A minibinder against ribulose-phosphate 3-epimerase

A glutamate projects from a helix of ribulose-phosphate 3-epimerase from a Chloroflexota bacterium, offering its negative charge to a partner. Nearby lie two aspartates, a patch of small nonpolar side chains and the end of the protein chain. The structures and binding effects described here are all predictions, and none of the binders has been made or tested.

The target sequence: MRAPQISASLLNADFARLGEEVRRAVEGGVDSVHVDVMDGHFVKNITIGPVVVGAIREHAGVPLHSHLMISEPLRFASAFAEAGSDLIVFHVEADDEPDAVIQAIRAAGRSPGMALNPETSADAVLPFLERIDLLLVMTVHPGWGGQPFMHEVLPKLTALADEIERRGLSLPIGVDGGVNLETIGPAYAAGSDVLVTGSALYRQSDDLRPAVDAFRAAALAGVA

The starting binder, a helical miniprotein of 63 residues: MEYDEYIEKFLKKLRKKFPDDEKKVEVYKAYLRRRARRAANKEKGKKFLKNLTIEDFKKFFKR

Here is the predicted structure of the unmutated complex.
Amino acid sequence: MRAPQISASLLNADFARLGEEVRRAVEGGVDSVHVDVMDGHFVKNITIGPVVVGAIREHAGVPLHSHLMISEPLRFASAFAEAGSDLIVFHVEADDEPDAVIQAIRAAGRSPGMALNPETSADAVLPFLERIDLLLVMTVHPGWGGQPFMHEVLPKLTALADEIERRGLSLPIGVDGGVNLETIGPAYAAGSDVLVTGSALYRQSDDLRPAVDAFRAAALAGVA
Amino acid sequence: MEYDEYIEKFLKKLRKKFPDDEKKVEVYKAYLRRRARRAANKEKGKKFLKNLTIEDFKKFFKR
């Protein structure tokens, strides 16, 4: 059984001080840092690119997960890899053929992940489960923060977790969107392993260790 | 699996109540197995399975 892993999203961090924000999350004990990349086409918002990943790389003593909410992940995969992303997550709904994106990420020496939106059927990702290193199940529609967790996504997550287990795969499942102290337990119980947190994490004091510990405890409480 | 007796007992109730929802029942079976296995110990997993209600099933698919 996998222990819950906390991944800190930078989306709600202070972008004027990202190096400090990354160090704060890492010192708080998060298992990874989650970088949300938006291009204004896949979603109606623009955030950051490879130059920012490069700037924060030295501040992260844990894996960097770059979540590419962009229409053309194939075009940019190598740039994110060169900038220092350890895991590069692209959306199955993007314009590029998934196998081409997966191959490009692996050819660059990095780990591919695949995300799917709440409205996207589990069937869309089934062909790729053996070829990726993280499956990211969105629990909000991507594009902006502060959205409430969509509980109706959890049955799809459970079905995917069951299929992964039936195939004998060790593929972790992540969730992203609306994860807080109230929703992390249900998400973990449904089969998630990587819990992406944002605004709920940063509401704490400068020392994030108690907040990170509380999120781990809340996840485990969902299966107590 | 030692949880299977508790799970199958509850699934029989679900199938009787919701005969047209077999796909949802199968997803819920997977949820029950996983949730019970992730429990802190076997007694807590069994306690969870013994206290299941029809409303729990409805809430899992609702919203």
């Amino acid at each position: 059984m996998r222990a819950p892993q906390i991944s800190a999203s930078l989306l709600n961090a202070d972008f004027a001080r990202l190096g400090e924000e990354v160090r704060r999350a890492v010192e708080g004990g998060v298992d990874s840092v989650h970088v949300d990349v938006m291009d204004g086409h896949f979603v109606k918002n623009i955030t950051i690119g490879p130059v920012v990943v490069g700037a924060i790389r030295e501040h992260a003593g844990v894996p960097l997960h770059s979540h590419l909410m962009i229409s053309e992940p194939l075009r940019f995969a190598s740039a994110f890899a060169e900038a220092g992303s350890d895991l590069i997550v692209f959306h199955v709904e993007a314009d590029d053929e998934p196998d081409a994106v997966i191959q490009a990420i692996r050819a660059a020496g990095r780990s591919p992940g695949m995300a799917l939106n709440p409205e996207t059927s589990a069937d869309a990702v089934l062909p790729f489960l053996e070829r990726i290193d993280l499956l990211l199940v969105m629990t909000v529609h991507p594009g902006w923060g502060g959205q409430p967790f969509m509980h109706e996504v959890l049955p799809k997550l459970t079905a995917l977790a069951d299929e992964i287990e039936r195939r004998g795969l060790s593929l972790p499942i992540g969730v992203d969107g609306g994860v807080n102290l109230e929703t992390i337990g249900p998400a973990y119980a449904a089969g998630s392993d990587v819990l992406v947190t944002g605004s709920a994490l940063y509401r704490q004091s400068d020392d994030l260790r108690p907040a990170v510990d509380a999120f781990r405890a809340a996840a485990l409480a969902g299966v107590a | 699996m030692e949880y299977d007796e508790y799970i199958e007992k509850f699934l029989k109730k679900l199938r009787k109540k919701f005969p047209d929802d077999e796909k949802k029942v199968e997803v819920y079976k997977a949820y029950l197995r996983r949730r019970a296995r992730r429990a802190a110990n076997k007694e807590k997993g069994k306690k969870f399975l013994k206290n299941l209600t029809i409303e729990d099933f409805k809430k899992f698919f609702k919203r």

Every mutation is in the binder. Residues numbered above 63 belong to the target, as does Met1. Each trial modifies the template, the best design up to that point.

The first trial combines V27S and R34Y in the binder's second helix. Val27 rests on Pro155 and Thr158, while Arg34 forms a salt bridge with Glu165 and a hydrogen bond to the backbone of Ala161. With both in place, predicted binding is far weaker than for the template. No reliable pose emerges. Tyrosine cannot replace the charge and serine offers less nonpolar surface, so either could be responsible.

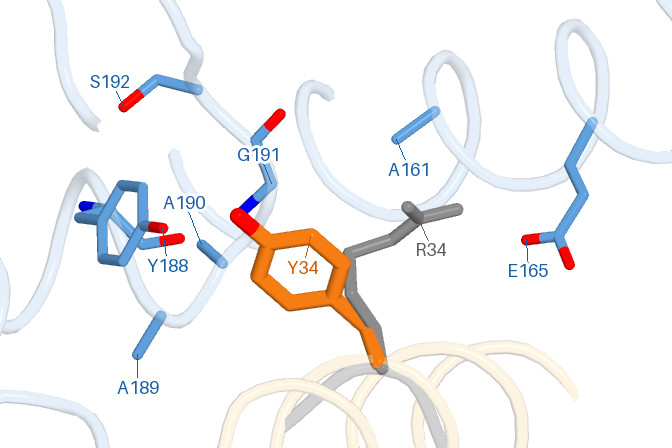
R34Y near target Ala161 and Glu165, overlaid on the template's pose, with the old side chain gray, the new one orange and target residues blue. These views use one predicted model apiece and draw its polar contacts as dashes; a bond that most other predictions lack is treated as absent in the text.

Next come R38F, K44P and F60Q. Arg38 pairs with Asp193, hydrogen-bonds to the backbones of Tyr188 and Ser192, and lies against Met1, Gly191 and Val223. Lys44 grazes Ala224, and Phe60 touches Pro155. For this set, modelled binding gets much worse, and the binder's placement is uncertain. Phenylalanine can make none of the arginine's polar bonds, though a proline in the third helix could also do harm.

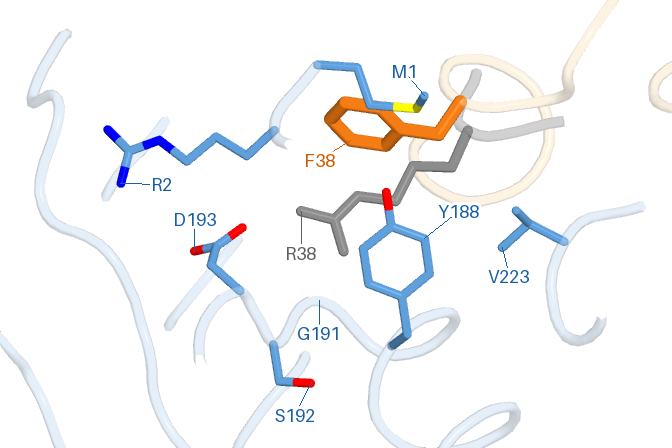
R38F near target Tyr188, Ser192 and Asp193, overlaid on the template's pose.

The third trial makes K44I alone, at the lysine that just reaches Ala224. The predicted verdict is a gain, and the variant becomes the template. Ile44 settles against Ala224, while Arg35 picks up Ala189 and gives up backbone hydrogen bonds to Val223 and Ala224. A branched hydrocarbon probably suits the alanine's methyl group better than a flexible, charged chain does.

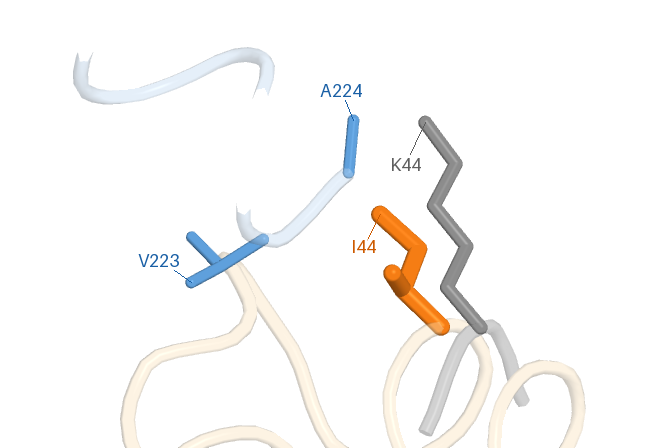
K44I beside target Val223 and Ala224.

R37N, A39I and F61H follow. Arg37 pairs with Glu165, Ala39 brushes Val223 from a loop, and Phe61 leans on Pro155. Against the template, the variant is computed to be far weaker, with no dependable pose. Lost charge, added bulk and a more polar ring are all plausible causes.

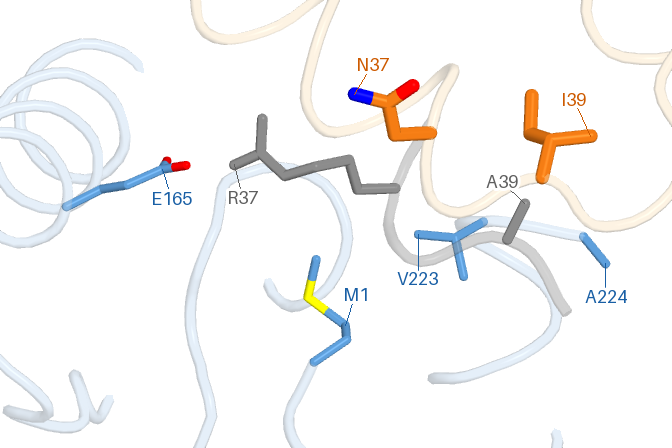
A39I and R37N with target Met1, Glu165 and Val223.

The fifth trial pairs R35I with F61I. Arg35 lies on Ala189 and Val223 and hydrogen-bonds to the backbone of Gly222, and Phe61 meets Pro155. This variant should bind much less tightly than the template. The model cannot place it securely. Isoleucine has neither the arginine's hydrogen-bond donors nor the phenylalanine's flat face, and either loss may matter.

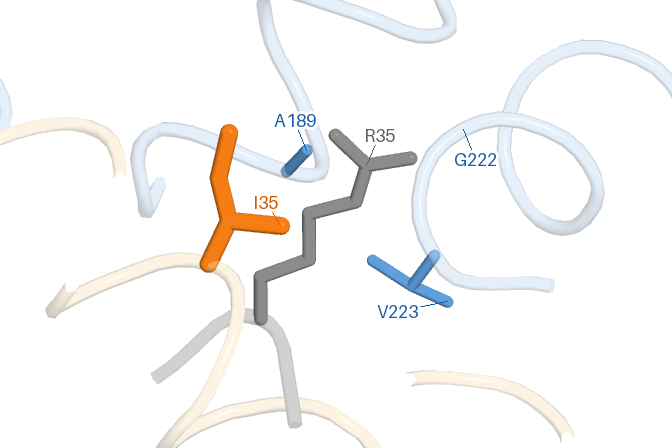
R35I beside target Ala189, Gly222 and Val223.

R37N returns with F60M, changing the residues that contact Glu165 and Pro155 respectively. With these in place, expected binding is far weaker, again without a trustworthy pose. The recurrence casts suspicion on the short, neutral asparagine, although it is never tried alone.

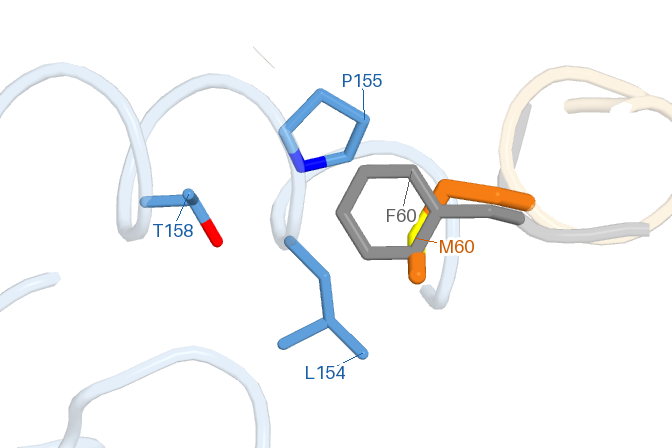
F60M near target Leu154, Pro155 and Thr158, overlaid on the template's pose.

The seventh trial makes A40P and R63H. Ala40, in a loop, has no lasting target contact, and the terminal Arg63 touches His151. Here predicted binding gets better, and both mutations enter the template. Pro40 reaches Ala224, whereas His63 makes no consistent contact. Proline may stiffen the loop as well as add packing, but its share of the gain is not isolated.

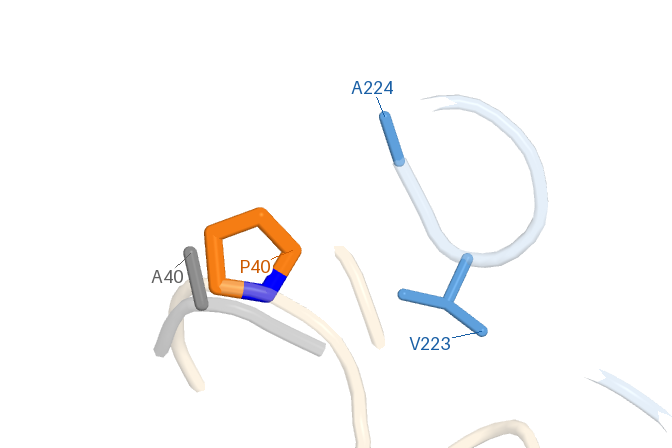
A40P beside target Val223 and Ala224.

E2K, A30E and P40G are then made together. The binder's Glu2 has no regular partner on the target, Ala30 sits against Asp162, and Pro40 against Ala224. The computed verdict is a heavy loss, with no settled pose. Glu30 would bring like charges together at Asp162, and glycine may loosen the loop.

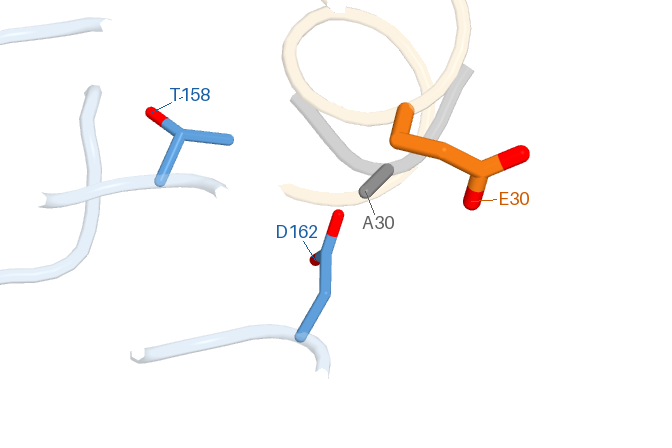
A30E facing target Thr158 and Asp162.

The ninth trial is A39R, at the alanine that skims Val223. Relative to the template, predicted binding is far weaker. No credible pose remains to explain why, though the loop may be unable to accommodate so long a side chain.

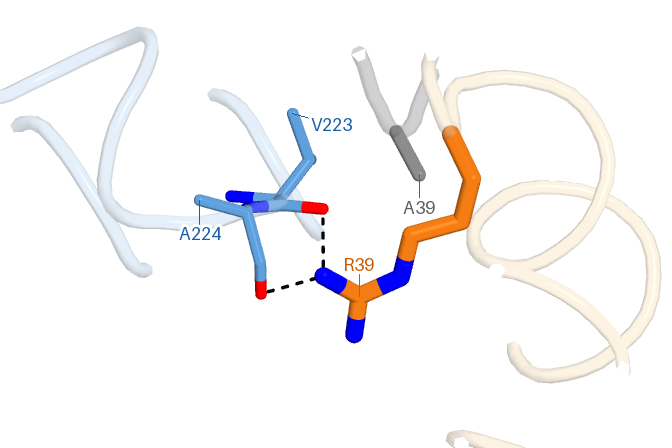
A39R near target Val223 and Ala224.

R35H and R37V replace two arginines, the first bonded to the backbones of Gly222 and Val223, the second paired with Glu165. The variant should bind less tightly than the template. His35 keeps only the packing against Val223, and Val37 falls out of steady contact. Both are probably too short to restore the polar bonds.

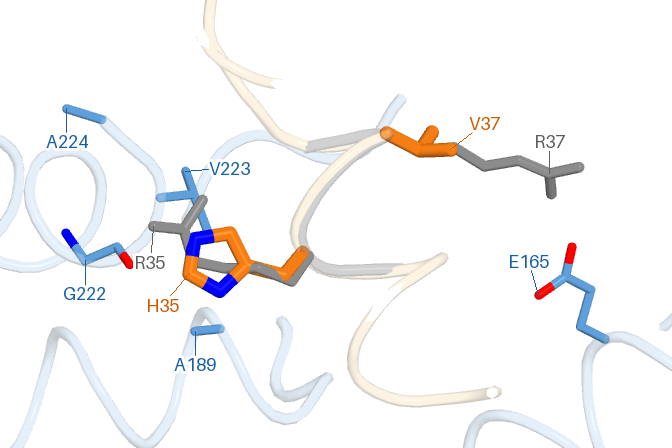
R35H and R37V with target Glu165, Gly222 and Val223.

The eleventh trial makes K9E and L32I, in the first and second helices, where neither residue holds a target contact. With the pair in place, modelled binding is stronger, and both are kept. The new residues also stay clear of the target, so contacts do not explain the gain. An effect on the binder's own fold is possible.

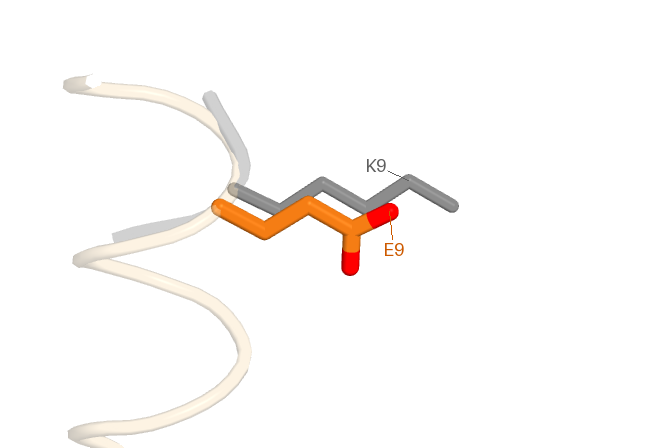
K9E, with no target residue close enough to be drawn.

Y31M changes a tyrosine that covers Ala189 and Ala190. For this mutation, predicted binding gets worse. Met31 turns to Leu154, Pro155 and Thr158, and Arg34 gains Thr158, Ala190 and a salt bridge with Asp162. However, Val27 loses Thr158, Ala30 loses Asp162 and Phe60 loses Pro155. In this setting the rearrangement seems to cost more than it returns.

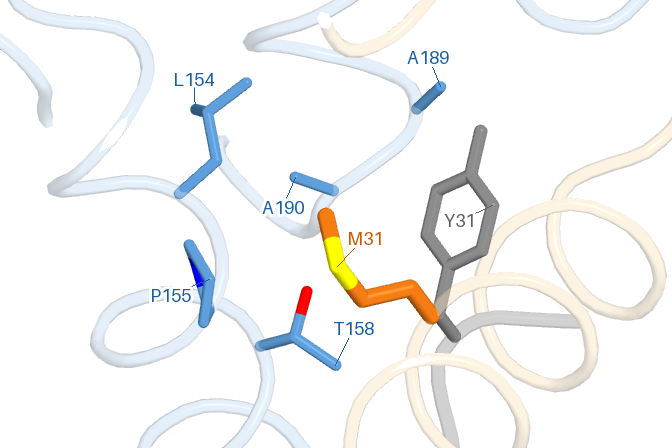
Y31M among target Leu154, Pro155, Thr158, Ala189 and Ala190.

The thirteenth trial, R37K, conserves the charge that faces Glu165. The predicted verdict is a large loss. Lys37 still forms the salt bridge, so the contacts leave the drop unexplained. Together with the asparagine and valine variants, it suggests that arginine's reach or broad guanidinium group matters beyond its charge.

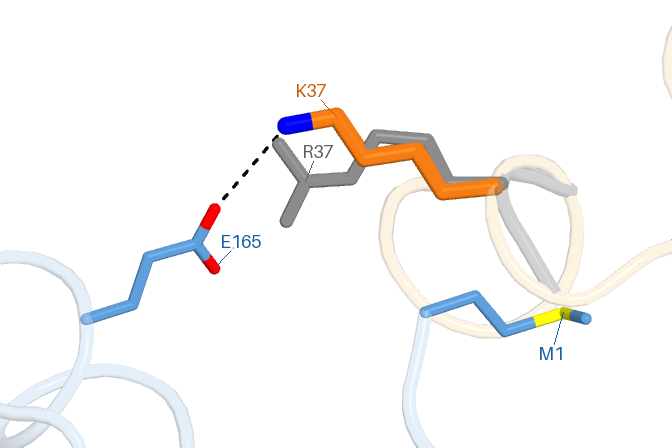
R37K with target Met1 and Glu165.

V27A, Y31M and H63I come next. Val27 touches Pro155 and Thr158, Tyr31 covers Ala189 and Ala190, and His63 now lies against His151. Compared with the template, the variant is computed to bind more strongly, and all three are carried forward. Met31 again occupies Leu154, Pro155 and Thr158, and Arg34 again gains Thr158, Asp162 and Ala190. Ala27 only grazes Pro155, while Ile63 contacts both His151 and Pro155. Ala30 and Pro40 lose their contacts, and Arg34 its hydrogen bond to Ala161. Since Y31M alone is unfavorable, context evidently matters: the smaller Ala27 may make room for methionine, or Ile63 may complete the nonpolar cluster.

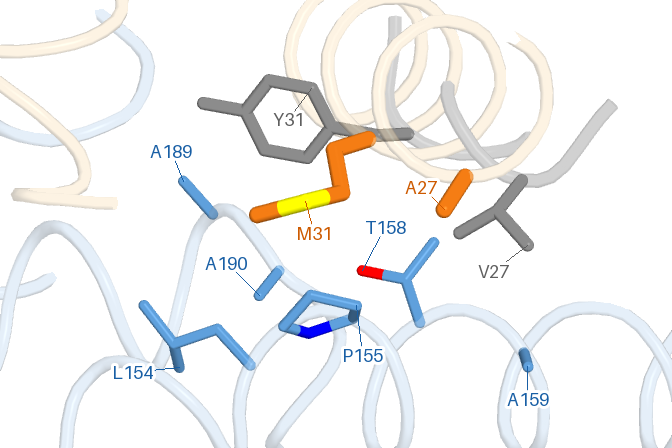
Y31M and V27A around target Leu154, Pro155 and Thr158.

The fifteenth trial combines R34H, R37W and A39G. Arg34 bridges Asp162 and Glu165, Arg37 shares Glu165, and Ala39 lightly touches Met1 and Val223. The variant should bind far less tightly than the template. Its pose is unresolved. Leaving the two acids without their arginines is a likely cause, though the glycine may contribute.

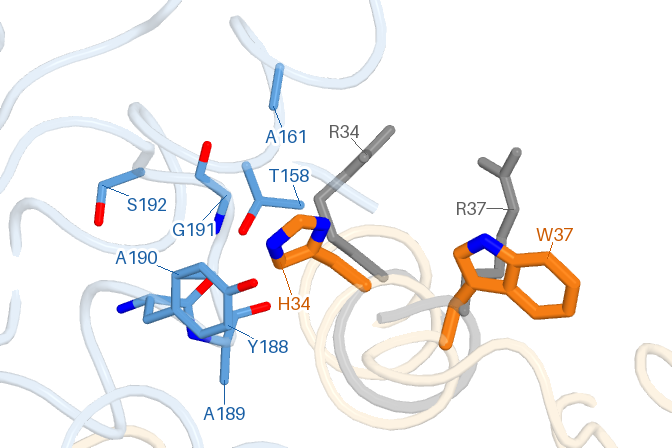
R34H and R37W near target Thr158, Ala161 and Ala190, overlaid on the template's pose.

R38D and A39V alter the arginine held by Asp193, Tyr188 and Ser192, and the adjacent alanine near Met1 and Val223. With these in place, predicted binding is far weaker, and no convincing pose is found. Aspartate would be expected to repel Asp193 and cannot donate hydrogen bonds to backbone carbonyls, while valine may crowd the loop.

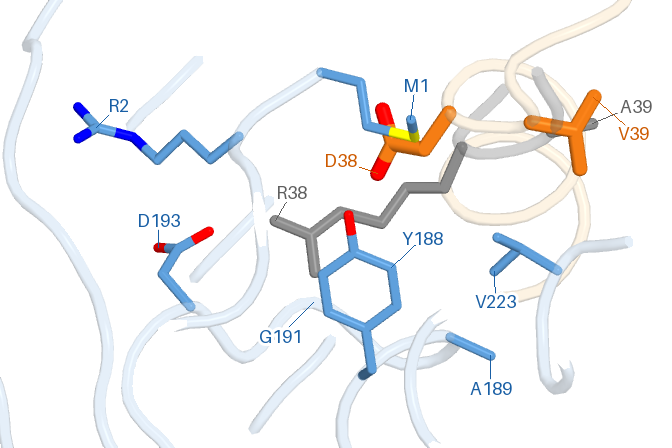
R38D and A39V near target Met1, Tyr188 and Asp193, overlaid on the template's pose.

The best design is that of the fourteenth trial, which differs from the start by K9E, V27A, Y31M, L32I, A40P, K44I and R63I. It is predicted to bind far better than the starting binder, through a confidently modelled interface.

Its sequence: MEYDEYIEEFLKKLRKKFPDDEKKVEAYKAMIRRRARRAPNKEIGKKFLKNLTIEDFKKFFKI

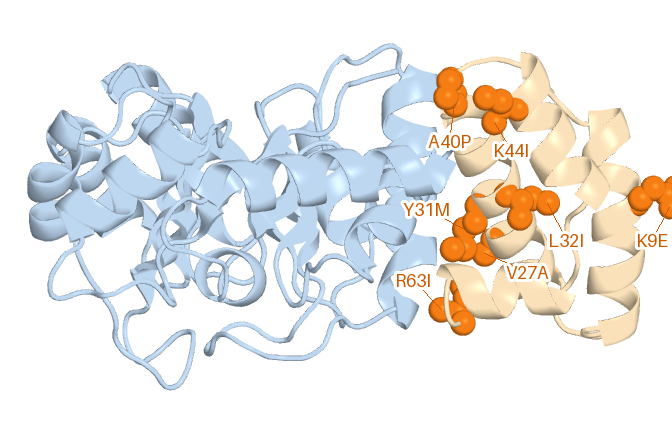
The final complex, with the target pale blue, the binder pale orange and side chains that differ from the start as orange spheres.

The predictions favor a binder that presents a row of arginines from one helix: Arg34 to Asp162 and Glu165, Arg37 to Glu165, Arg35 to the backbone of Gly222, and Arg38 to Asp193 and the backbones of Tyr188 and Ser192. Every variant replacing one of them fares worse, although only Arg37 is changed in isolation.

Beside this polar row, the models favor nonpolar packing. Met31, accompanied by Ala27 and Ile63, covers Leu154, Pro155 and Thr158. Phe60 and Phe61 meet at Pro186, Lys62 and Ile63 lie on His151, and Ile44 rests on Ala224. The predictions argue against lysine at position 37, arginine in place of Ala39 and Met31 introduced alone. Less directly, they discourage acidic side chains opposite Asp162 or Asp193 and replacement of either of those phenylalanines.